A glutamate near the end of a helix stands out at this site on a NIPSNAP protein from Paenibacillus: residues from both CDR1 and CDR3 of the starting nanobody converge on it.

Target sequence: MGIVFAEYRIDAASRTDYLTWAAVLKQEHARLEVYEGTEQPNLFVEIWSGLSDEEYAALKTARIGGGGGEASDGPADGRLDGWRTMERWVVGGRGKIHMWQFKPIEAEKA

Starting nanobody: QVQLVESGGGLVQVGGSLRLSCVVSGSITGLPDIGWYRQAPGKRREMVADITLGILPKYAGSVKGRFTISRDNAKKTSYLQMNNVKPEDTGVYYCRLRTRGDYWGQGTQVTVSS

Structure prediction before any mutation:
């Protein structure tokens, strides 16, 4: 069981809007936790637990357009628009949303 | 507080189509995990269709290719399009938000007649 890590900085003027959105998002997704840097205000990290490879690929495409999930595809599906809401709050835009999947380290062979 | 209200159930002939709606009230991002479940008489409630992360639809094998889950974020509404319905599709259909709070609607009856 692995995690998906996402990191971005939120513009200071957008902090309240972001926190409101993030609080609802956390309530909607039991697999999501969100953290703020203790020494880096407005730097946020999302930790997603238990996403499948398919879910990770879809989320990454929706959030940062890795593959075929560009904004031009949104009207046909509609769902991608929801994930793009927050990019306007991100310093540097969606290109500064850093997202990776991590797997557990394997136990040594006995 | 989140509430769910299903509608659109009723009588439909075998091979026909029906569209169910689930209106969500309360604060949502438009991205919650939404599922449709059904309970036939004398059976357990079972998953019919689910959409995770607002992006990925998933279907029970018995309805794949016939049912389509979708949503309209502006209306805070999820839809279940039921095509080519069969007698075994008869039951009470519930929508579910699979959130930390885990919310269910009251259900809407679908009856498939021959």
């Amino acid at each position: 069981m692995g995690i998906v890590f996402a990191e971005y900085r939120i513009d200071a003027a957008s902090r309240t809007d972001y926190l409101t959105w993030a609080a609802v998002l956390k309530q909607e997704h039991a697999r999501l936790e969100v953290y703020e840097g203790t020494e880096q205000p407005n730097l946020f990290v999302e930790i997603w637990s238990g996403l499948s490879d398919e879910e990770y690929a879809a989320l990454k495409t929706a959030r940062i357009g890795g593959g075929g999930g560009e904004a031009s595809d949104g009207p046909a599906d509609g769902r991608l628009d929801g994930w793009r809401t927050m990019e306007r709050w991100v310093v540097g835009g969606r290109g500064k949303i850093h997202m990776w999947q991590f797997k557990p380290i394997e136990a040594e062979k006995a | 507080q989140v509430q769910l209200v299903e509608s659109g159930g009723g009588l439909v002939q075998v091979g026909g189509s029906l569209r169910l709606s689930c209106v969500v009230s309360g604060s949502i991002t438009g991205l919650p995990d939404i599922g449709w479940y059904r309970q036939a008489p004398g059976k357990r409630r079972e998953m019919v269709a689910d959409i995770t992360l607002g992006i990925l639809p998933k279907y029970a094998g018995s309805v794949k290719g016939r049912f389509t889950i979708s949503r309209d974020n502006a209306k805070k509404t999820s839809y279940l399009q039921m095509n080519n319905v069969k007698p075994e599709d008869t039951g009470v259909y519930y929508c579910r938000l699979r959130t930390r709070g885990d919310y269910w609607g009251q259900g809407t009856q679908v009856t498939v007649s021959s």

The glutamate is the target's Glu28. The binder's CDR1 lies along its helix and reaches the target's Trp83, while CDR2 meets another helix, around the target's Glu55 and Ala58. Numbering runs sequentially along each chain rather than following an antibody scheme.

All structures and binding changes here are computed, not measured. Each variant makes one mutation in the template, the best design up to that point, and is compared with it.

## G54Q in CDR2

Suppose G54Q is introduced: what happens to binding? It is predicted to decrease. The binder's Gly54 only brushes the target's Arg79, whereas glutamine hydrogen-bonds to the target's Glu28 and rests against His29. The binder's Leu31 also gains a backbone hydrogen bond to Glu28, but its Thr29 loses both packing and hydrogen bonding there. The new contacts seem to displace more valuable ones, and the starting design remains the template.

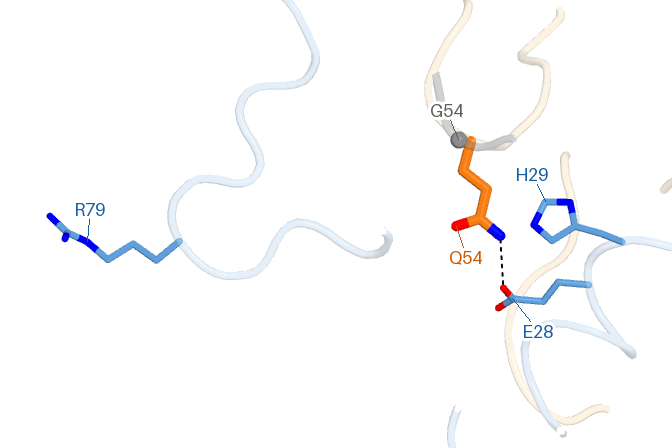
G54Q near the target's Glu28, His29 and Arg79, with the old residue in gray, the new in orange and target residues in blue. Each close-up shows one of several predicted models, with close polar atoms joined by dashes; the discussion ignores those that don't recur across predictions.

## I28P in CDR1

Does I28P undermine what the template already does well? No, it is predicted to keep pace. The binder's Ile28 grazes the target's Val24 and Glu28, and proline makes no lasting contact. The pose shifts: the binder's Thr29 gives up the target's Val24 and its hydrogen bonds to Glu28, but meets Gln27. Meanwhile, the binder's Gly30 backbone bonds to the target's Glu28, and its Pro32 reaches the target's His29. These exchanges appear to cancel, and the template is unchanged.

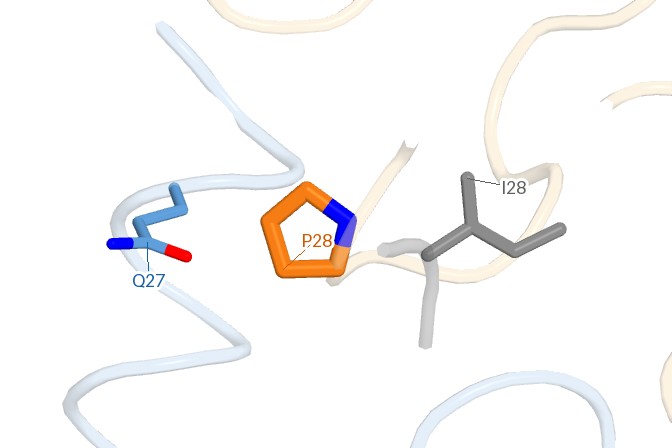
I28P near the target's Gln27, with the old binder laid onto the new pose.

## L56F in CDR2

Is binding gained or reduced with L56F? It is greatly reduced in the prediction. The binder's Leu56 lies against the target's Glu54, Glu55 and Ala58 on a helix surface. With phenylalanine, the complex cannot be placed reliably, so there are no new contacts to read. A broad, rigid ring may be too bulky for this spot. Leucine stays.

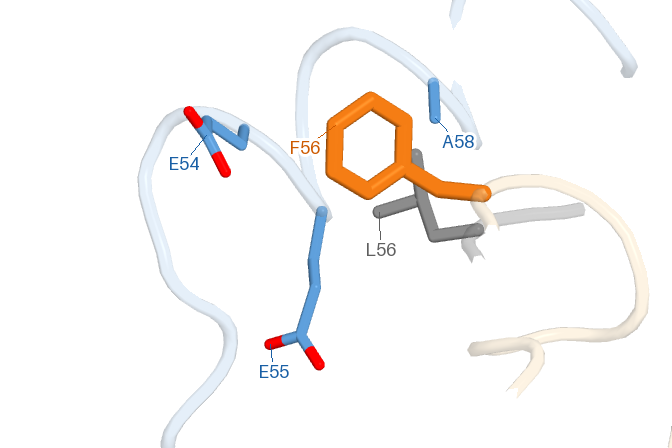
L56F beside the target's Glu54, Glu55 and Ala58.

## I55N in CDR2

What happens to binding if I55N is made? Predicted binding falls sharply. The binder's Ile55 covers the target's Ala58 and Ala62, whose methyl groups offer a nonpolar surface, and the asparagine variant finds no dependable pose. An amide would probably shed water here without finding partners to replace it. The mutation is dropped.

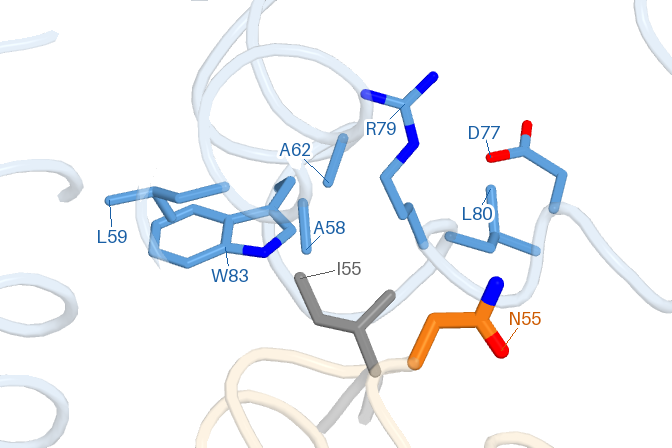
I55N among the target's Ala58, Ala62, Arg79 and Trp83.

## P32L in CDR1

Does P32L undercut the template's hold on the target? Yes, the prediction is weaker. The binder's Pro32 sits against the target's Glu28, and so does leucine. The contacts do not explain the loss, though a longer side chain may fit awkwardly in this space. Proline stays in the template.

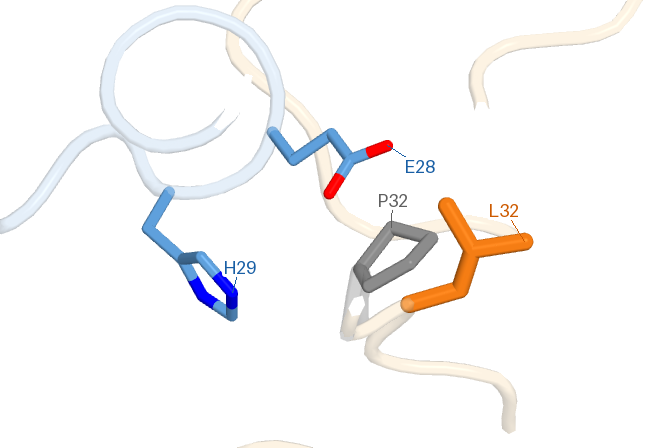
P32L next to the target's Glu28 and His29.

## I51L in CDR2

Is binding gained or lost with I51L? It is predicted to be gained. Neither isoleucine nor leucine at binder position 51 touches the target consistently in this comparison. Next door, the binder's Thr52 trades its hydrogen bond to the target's Glu55 for a packing contact, which hardly accounts for the gain. Moving the side-chain branch away from the backbone may let CDR2 settle differently. This variant becomes the template.

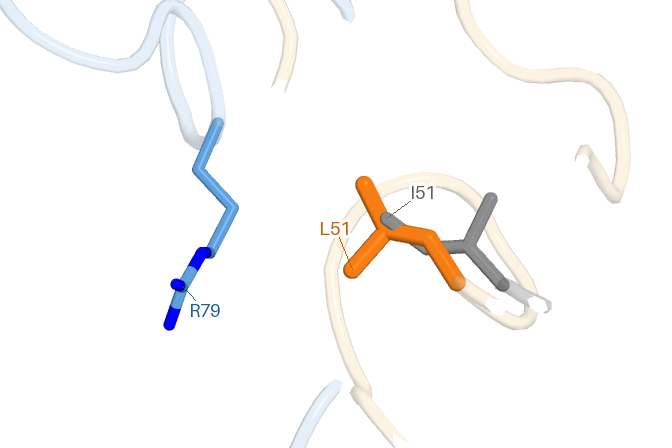
I51L near the target's Arg79.

## L31T in CDR1

Suppose L31T comes next: how does binding respond? It is predicted to increase. The binder's Leu31 nestles against the target's Leu25, Gly82 and Trp83, with a backbone hydrogen bond to His29. Threonine keeps that packing and bonds through its side chain to the target's Glu28 and His29, in place of the backbone bond. Its methyl and hydroxyl seem well matched to a partly greasy, partly polar pocket.

The gain comes even though the binder's Leu53 leaves the target's Trp48, and its Arg100 loses hydrogen bonds to the backbone of the target's Gln27 and Leu32. L31T joins I51L in the template.

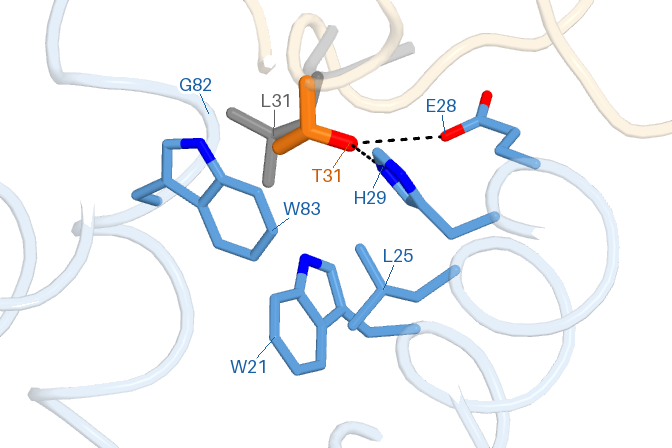
L31T among the target's Leu25, Glu28, His29, Gly82 and Trp83.

## I55T in CDR2

Does I55T weaken what the template does well? Yes, it is predicted to. In this template, the binder's Ile55 reaches the target's Trp83 as well as Ala58 and Ala62. Threonine keeps the alanines but loses the tryptophan. It shares isoleucine's branching, which may be why it retains a pose where asparagine does not, but it is probably too short and polar for the patch. Isoleucine stays.

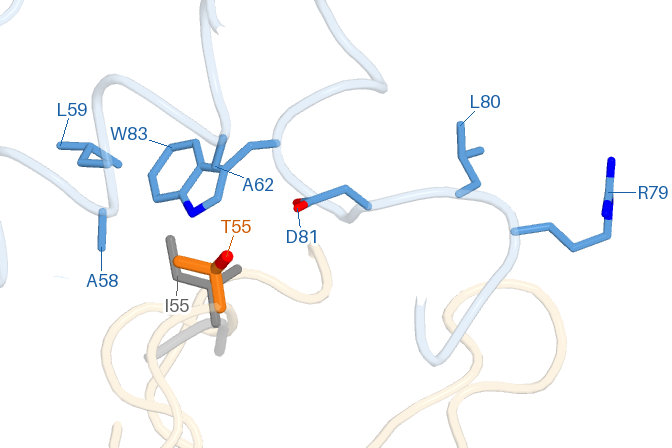
I55T with the target's Ala58, Ala62 and Trp83.

## S27R in CDR1

Is binding gained or reduced with S27R? Neither: the prediction is about the same. The binder's Ser27 skims the target's Glu28, while arginine leans on the target's Val24 and forms no salt bridge. A long, flexible side chain at the rim may gain too little to repay being held in place. The mutation is not kept.

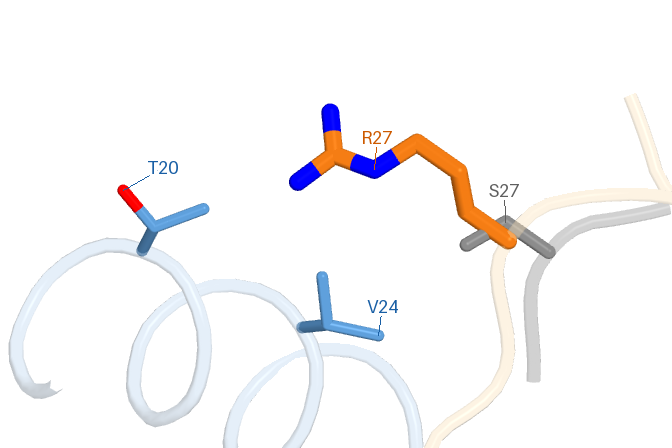
S27R near the target's Thr20 and Val24.

## T99S in CDR3

What happens to binding when T99S is introduced? It is expected to stay put. Both threonine and serine at binder position 99 rest against the target's Glu28, so the extra methyl group apparently contributes little. The template keeps threonine.

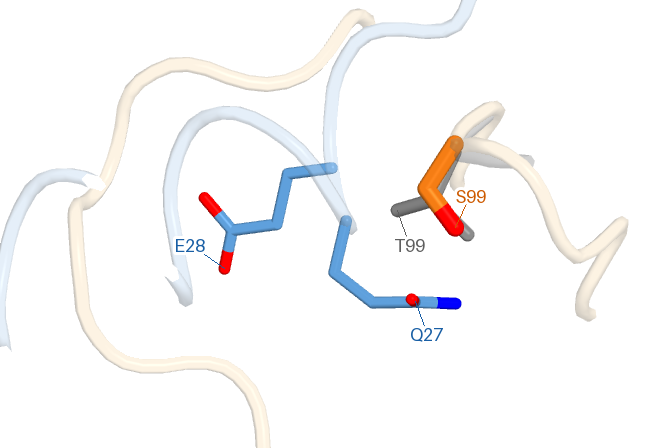
T99S beside the target's Gln27 and Glu28.

## T31V in CDR1

Does T31V undermine the template? Yes, predicted binding drops. Valine has nearly the shape of the binder's Thr31, with a methyl in place of the hydroxyl. It still touches the target's Gly82 and Trp83 but loses Leu25, and only a backbone bond to His29 replaces the side-chain bonds to Glu28 and His29.

The binder's Leu53 and Arg100 recover the contacts lost with L31T, yet this does not compensate. The comparison points to the hydroxyl, rather than small size alone, as threonine's advantage. Thr31 stays.

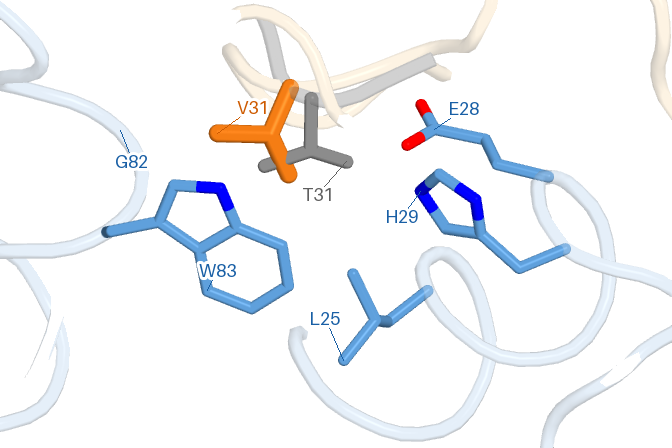
T31V among the target's Leu25, Glu28, His29, Gly82 and Trp83.

## L56I in CDR2

Is binding raised or lowered by L56I? Neither, by prediction. Isoleucine at binder position 56 meets the same target residues as leucine: Glu54, Glu55 and Ala58. This surface seems to accept either branching pattern in an aliphatic side chain of this size, although it does not suit phenylalanine. The template keeps leucine.

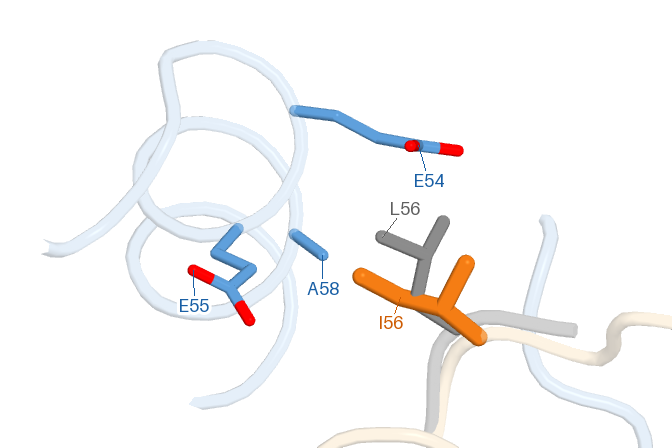
L56I against the target's Glu54, Glu55 and Ala58.

## P32A in CDR1

Suppose P32A is made: what becomes of binding? It is predicted to increase. Alanine at binder position 32 touches the target's Glu28 just as proline does, and the differences lie elsewhere. The binder's Thr31 adds a backbone hydrogen bond to the target's His29, Leu53 returns to the target's Trp48, and Arg100 regains its backbone bond to the target's Gln27.

Removing the proline ring may let the loop adjust around Thr31. Since leucine fares worse than proline in an earlier template, small size probably matters too. P32A is carried forward with I51L and L31T.

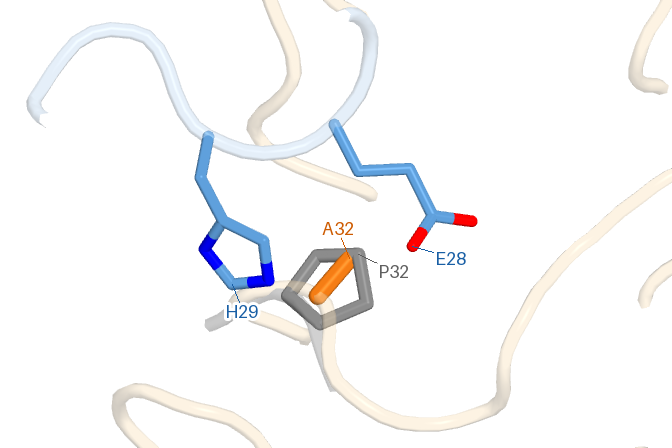
P32A next to the target's Glu28 and His29.

## T29R in CDR1

Does T29R erode the template's strengths? Yes, binding is predicted to weaken. The binder's Thr29 fits against the target's Trp21, Val24, Leu25 and Glu28, bonding to Glu28 through both backbone and side chain. Arginine loses Leu25 and the side-chain bond, and forms no salt bridge despite its charge. Farther away, the binder's Leu53 gains the target's Trp83, while framework Arg71 loses the target's Arg79. A short hydroxyl-bearing side chain seems better suited to this helix face, and threonine stays.

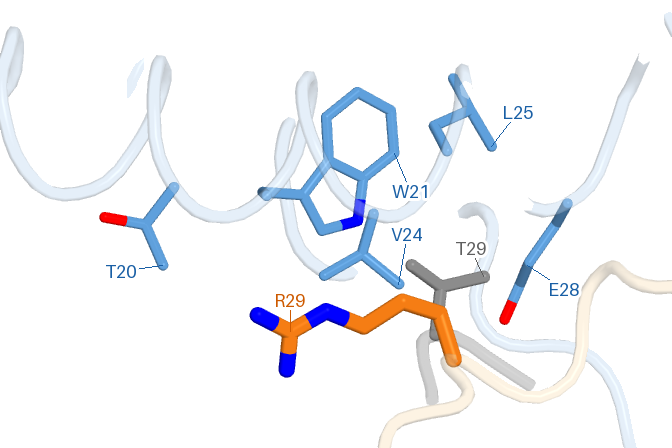
T29R along the target's Trp21, Val24, Leu25 and Glu28.

## L53T in CDR2

Is binding gained or reduced with L53T? The prediction is a large reduction. The binder's Leu53 tucks against the target's Trp48, Glu55 and Leu59, and its backbone hydrogen-bonds to Trp83. The threonine variant yields no trustworthy pose. A shorter, more polar side chain probably leaves this largely hydrophobic pocket underfilled, so leucine is retained.

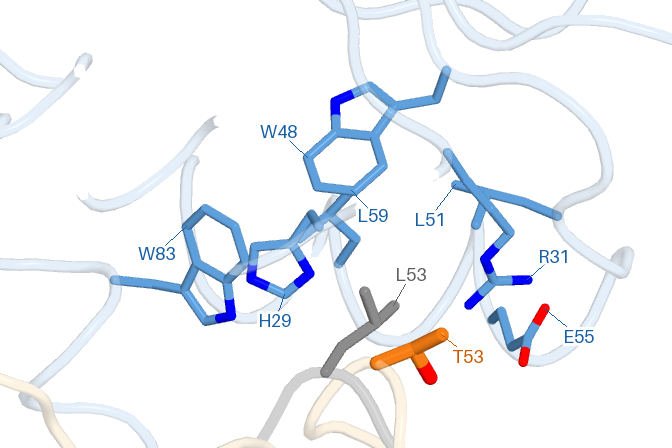
L53T near the target's Trp48, Glu55, Leu59 and Trp83, with the variant laid onto the earlier design's pose.

## L56I with Ala32 present

What happens to binding if L56I is made in the template that now carries P32A? Again, it is predicted to hold steady. Isoleucine preserves the binder's contacts with the target's Glu54, Glu55 and Ala58. The binder's Leu53 loses the target's Trp48, and its Arg71 loses the target's Arg79, with little apparent cost. Leucine remains.

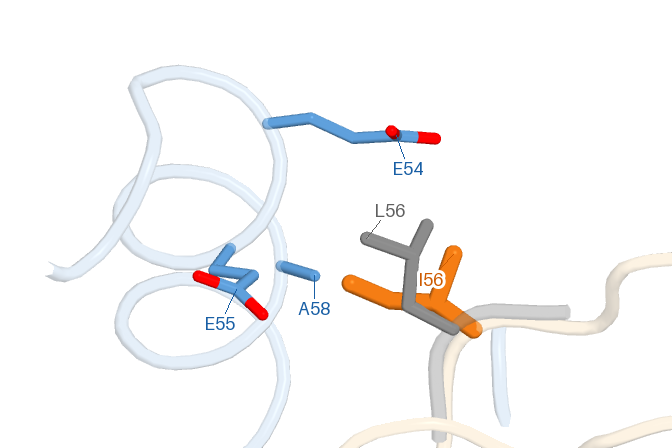
L56I beside the target's Glu54, Glu55 and Ala58.

## I55K in CDR2

Does I55K undermine what the template does well? Yes, and severely, according to the prediction. The binder's Ile55 now lies against the target's Ala58, Ala62, Arg79 and Trp83, with a backbone hydrogen bond to Arg79. With lysine, no reliable arrangement emerges. It would bring a positive charge onto a mostly nonpolar patch beside an arginine. Together with asparagine and threonine, this suggests that the position needs a hydrophobic side chain, and isoleucine stays.

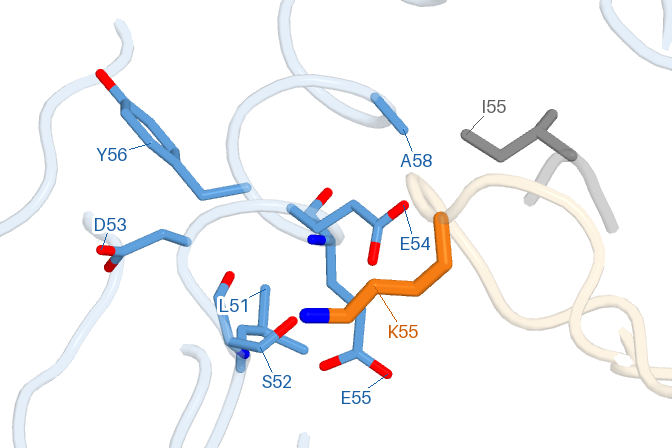
I55K near the target's Glu54, Glu55 and Ala58, with the variant laid onto the earlier design's pose.

## T31I in CDR1

Is binding gained or lost with T31I? A great deal is predicted to be lost. Isoleucine at binder position 31 keeps the packing against the target's Leu25, Gly82 and Trp83 and the backbone bond to His29, but cannot make threonine's side-chain bonds to Glu28 and His29. The binder's Ile55 also loses the target's Trp83.

The missing hydroxyl fits the results for leucine and valine, though the contacts do not fully explain why this drop is so large. Extra bulk on a residue branched close to the backbone may crowd the pocket. Threonine is kept.

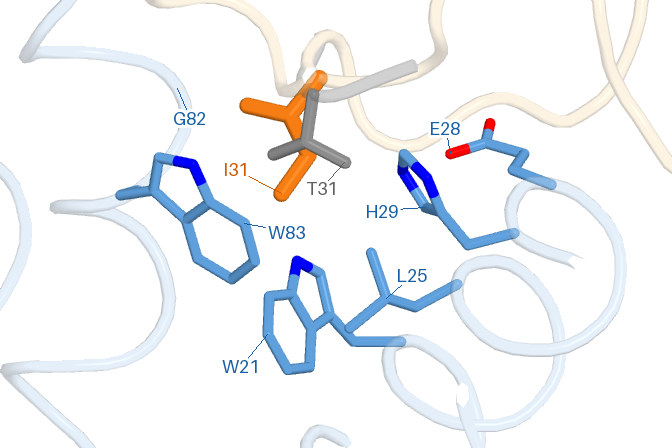
T31I among the target's Leu25, Glu28, His29, Gly82 and Trp83.

## P57Q in CDR2

Suppose P57Q is introduced: what does binding do? It is expected to stay about level. The binder's Pro57 has only a glancing contact with the target's Arg79, and glutamine makes no persistent one. The position appears peripheral, and the template is unchanged.

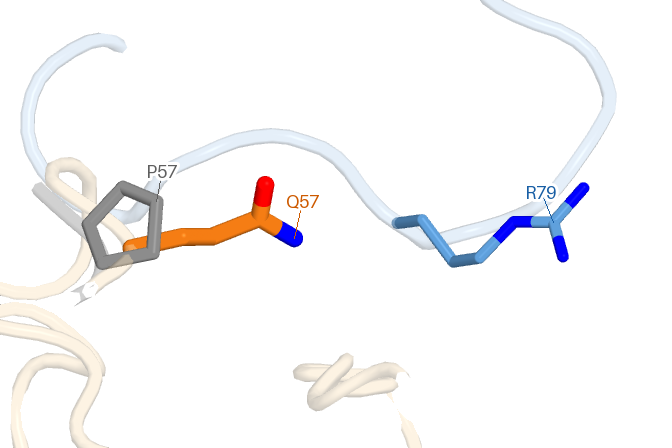
P57Q near the target's Arg79.

## What this target wants from a binder

The best design carries L31T, P32A and I51L. It is predicted to bind far better than the starting nanobody, with a confidently modelled interface.

Final nanobody: QVQLVESGGGLVQVGGSLRLSCVVSGSITGTADIGWYRQAPGKRREMVADLTLGILPKYAGSVKGRFTISRDNAKKTSYLQMNNVKPEDTGVYYCRLRTRGDYWGQGTQVTVSS

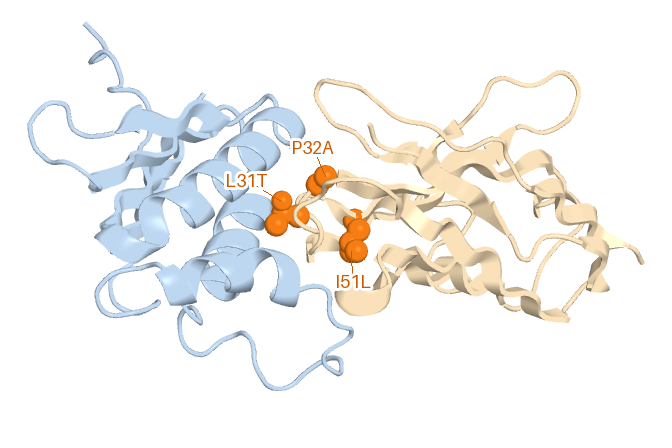
The final complex, with the target in pale blue, the binder in pale orange and side chains that differ from the start as orange spheres.

In CDR1, the predictions favor threonine at binder positions 29 and 31. Each lies against nonpolar target residues while hydrogen-bonding to the target's Glu28, and Thr31 also bonds to His29. Arginine at 29 and purely hydrocarbon side chains at 31 fare worse. A small alanine is favored at 32.

In CDR2, they favor aliphatic side chains: the binder's Leu53 against the target's Trp48 and Leu59, Ile55 over the target's Ala58, Ala62 and Trp83, and leucine or isoleucine at 56. Leucine is also preferred at binder position 51, where it touches the target's Arg79 in the final model.

The binder's Arg100 bonds to the target's backbone at Lys26 and Gln27, its Lys58 forms a salt bridge with the target's Glu55, and framework Arg71 and Asn73 meet the target's Arg79 and Gly78. No variant tests these residues. Binder positions 27, 28, 57 and 99 tolerate the mutations tried.

The predictions argue against polar or charged replacements at binder positions 53 and 55, an aromatic ring at 56, extra bulk at 32, and a glutamine at 54 that competes with Thr29 for the target's Glu28.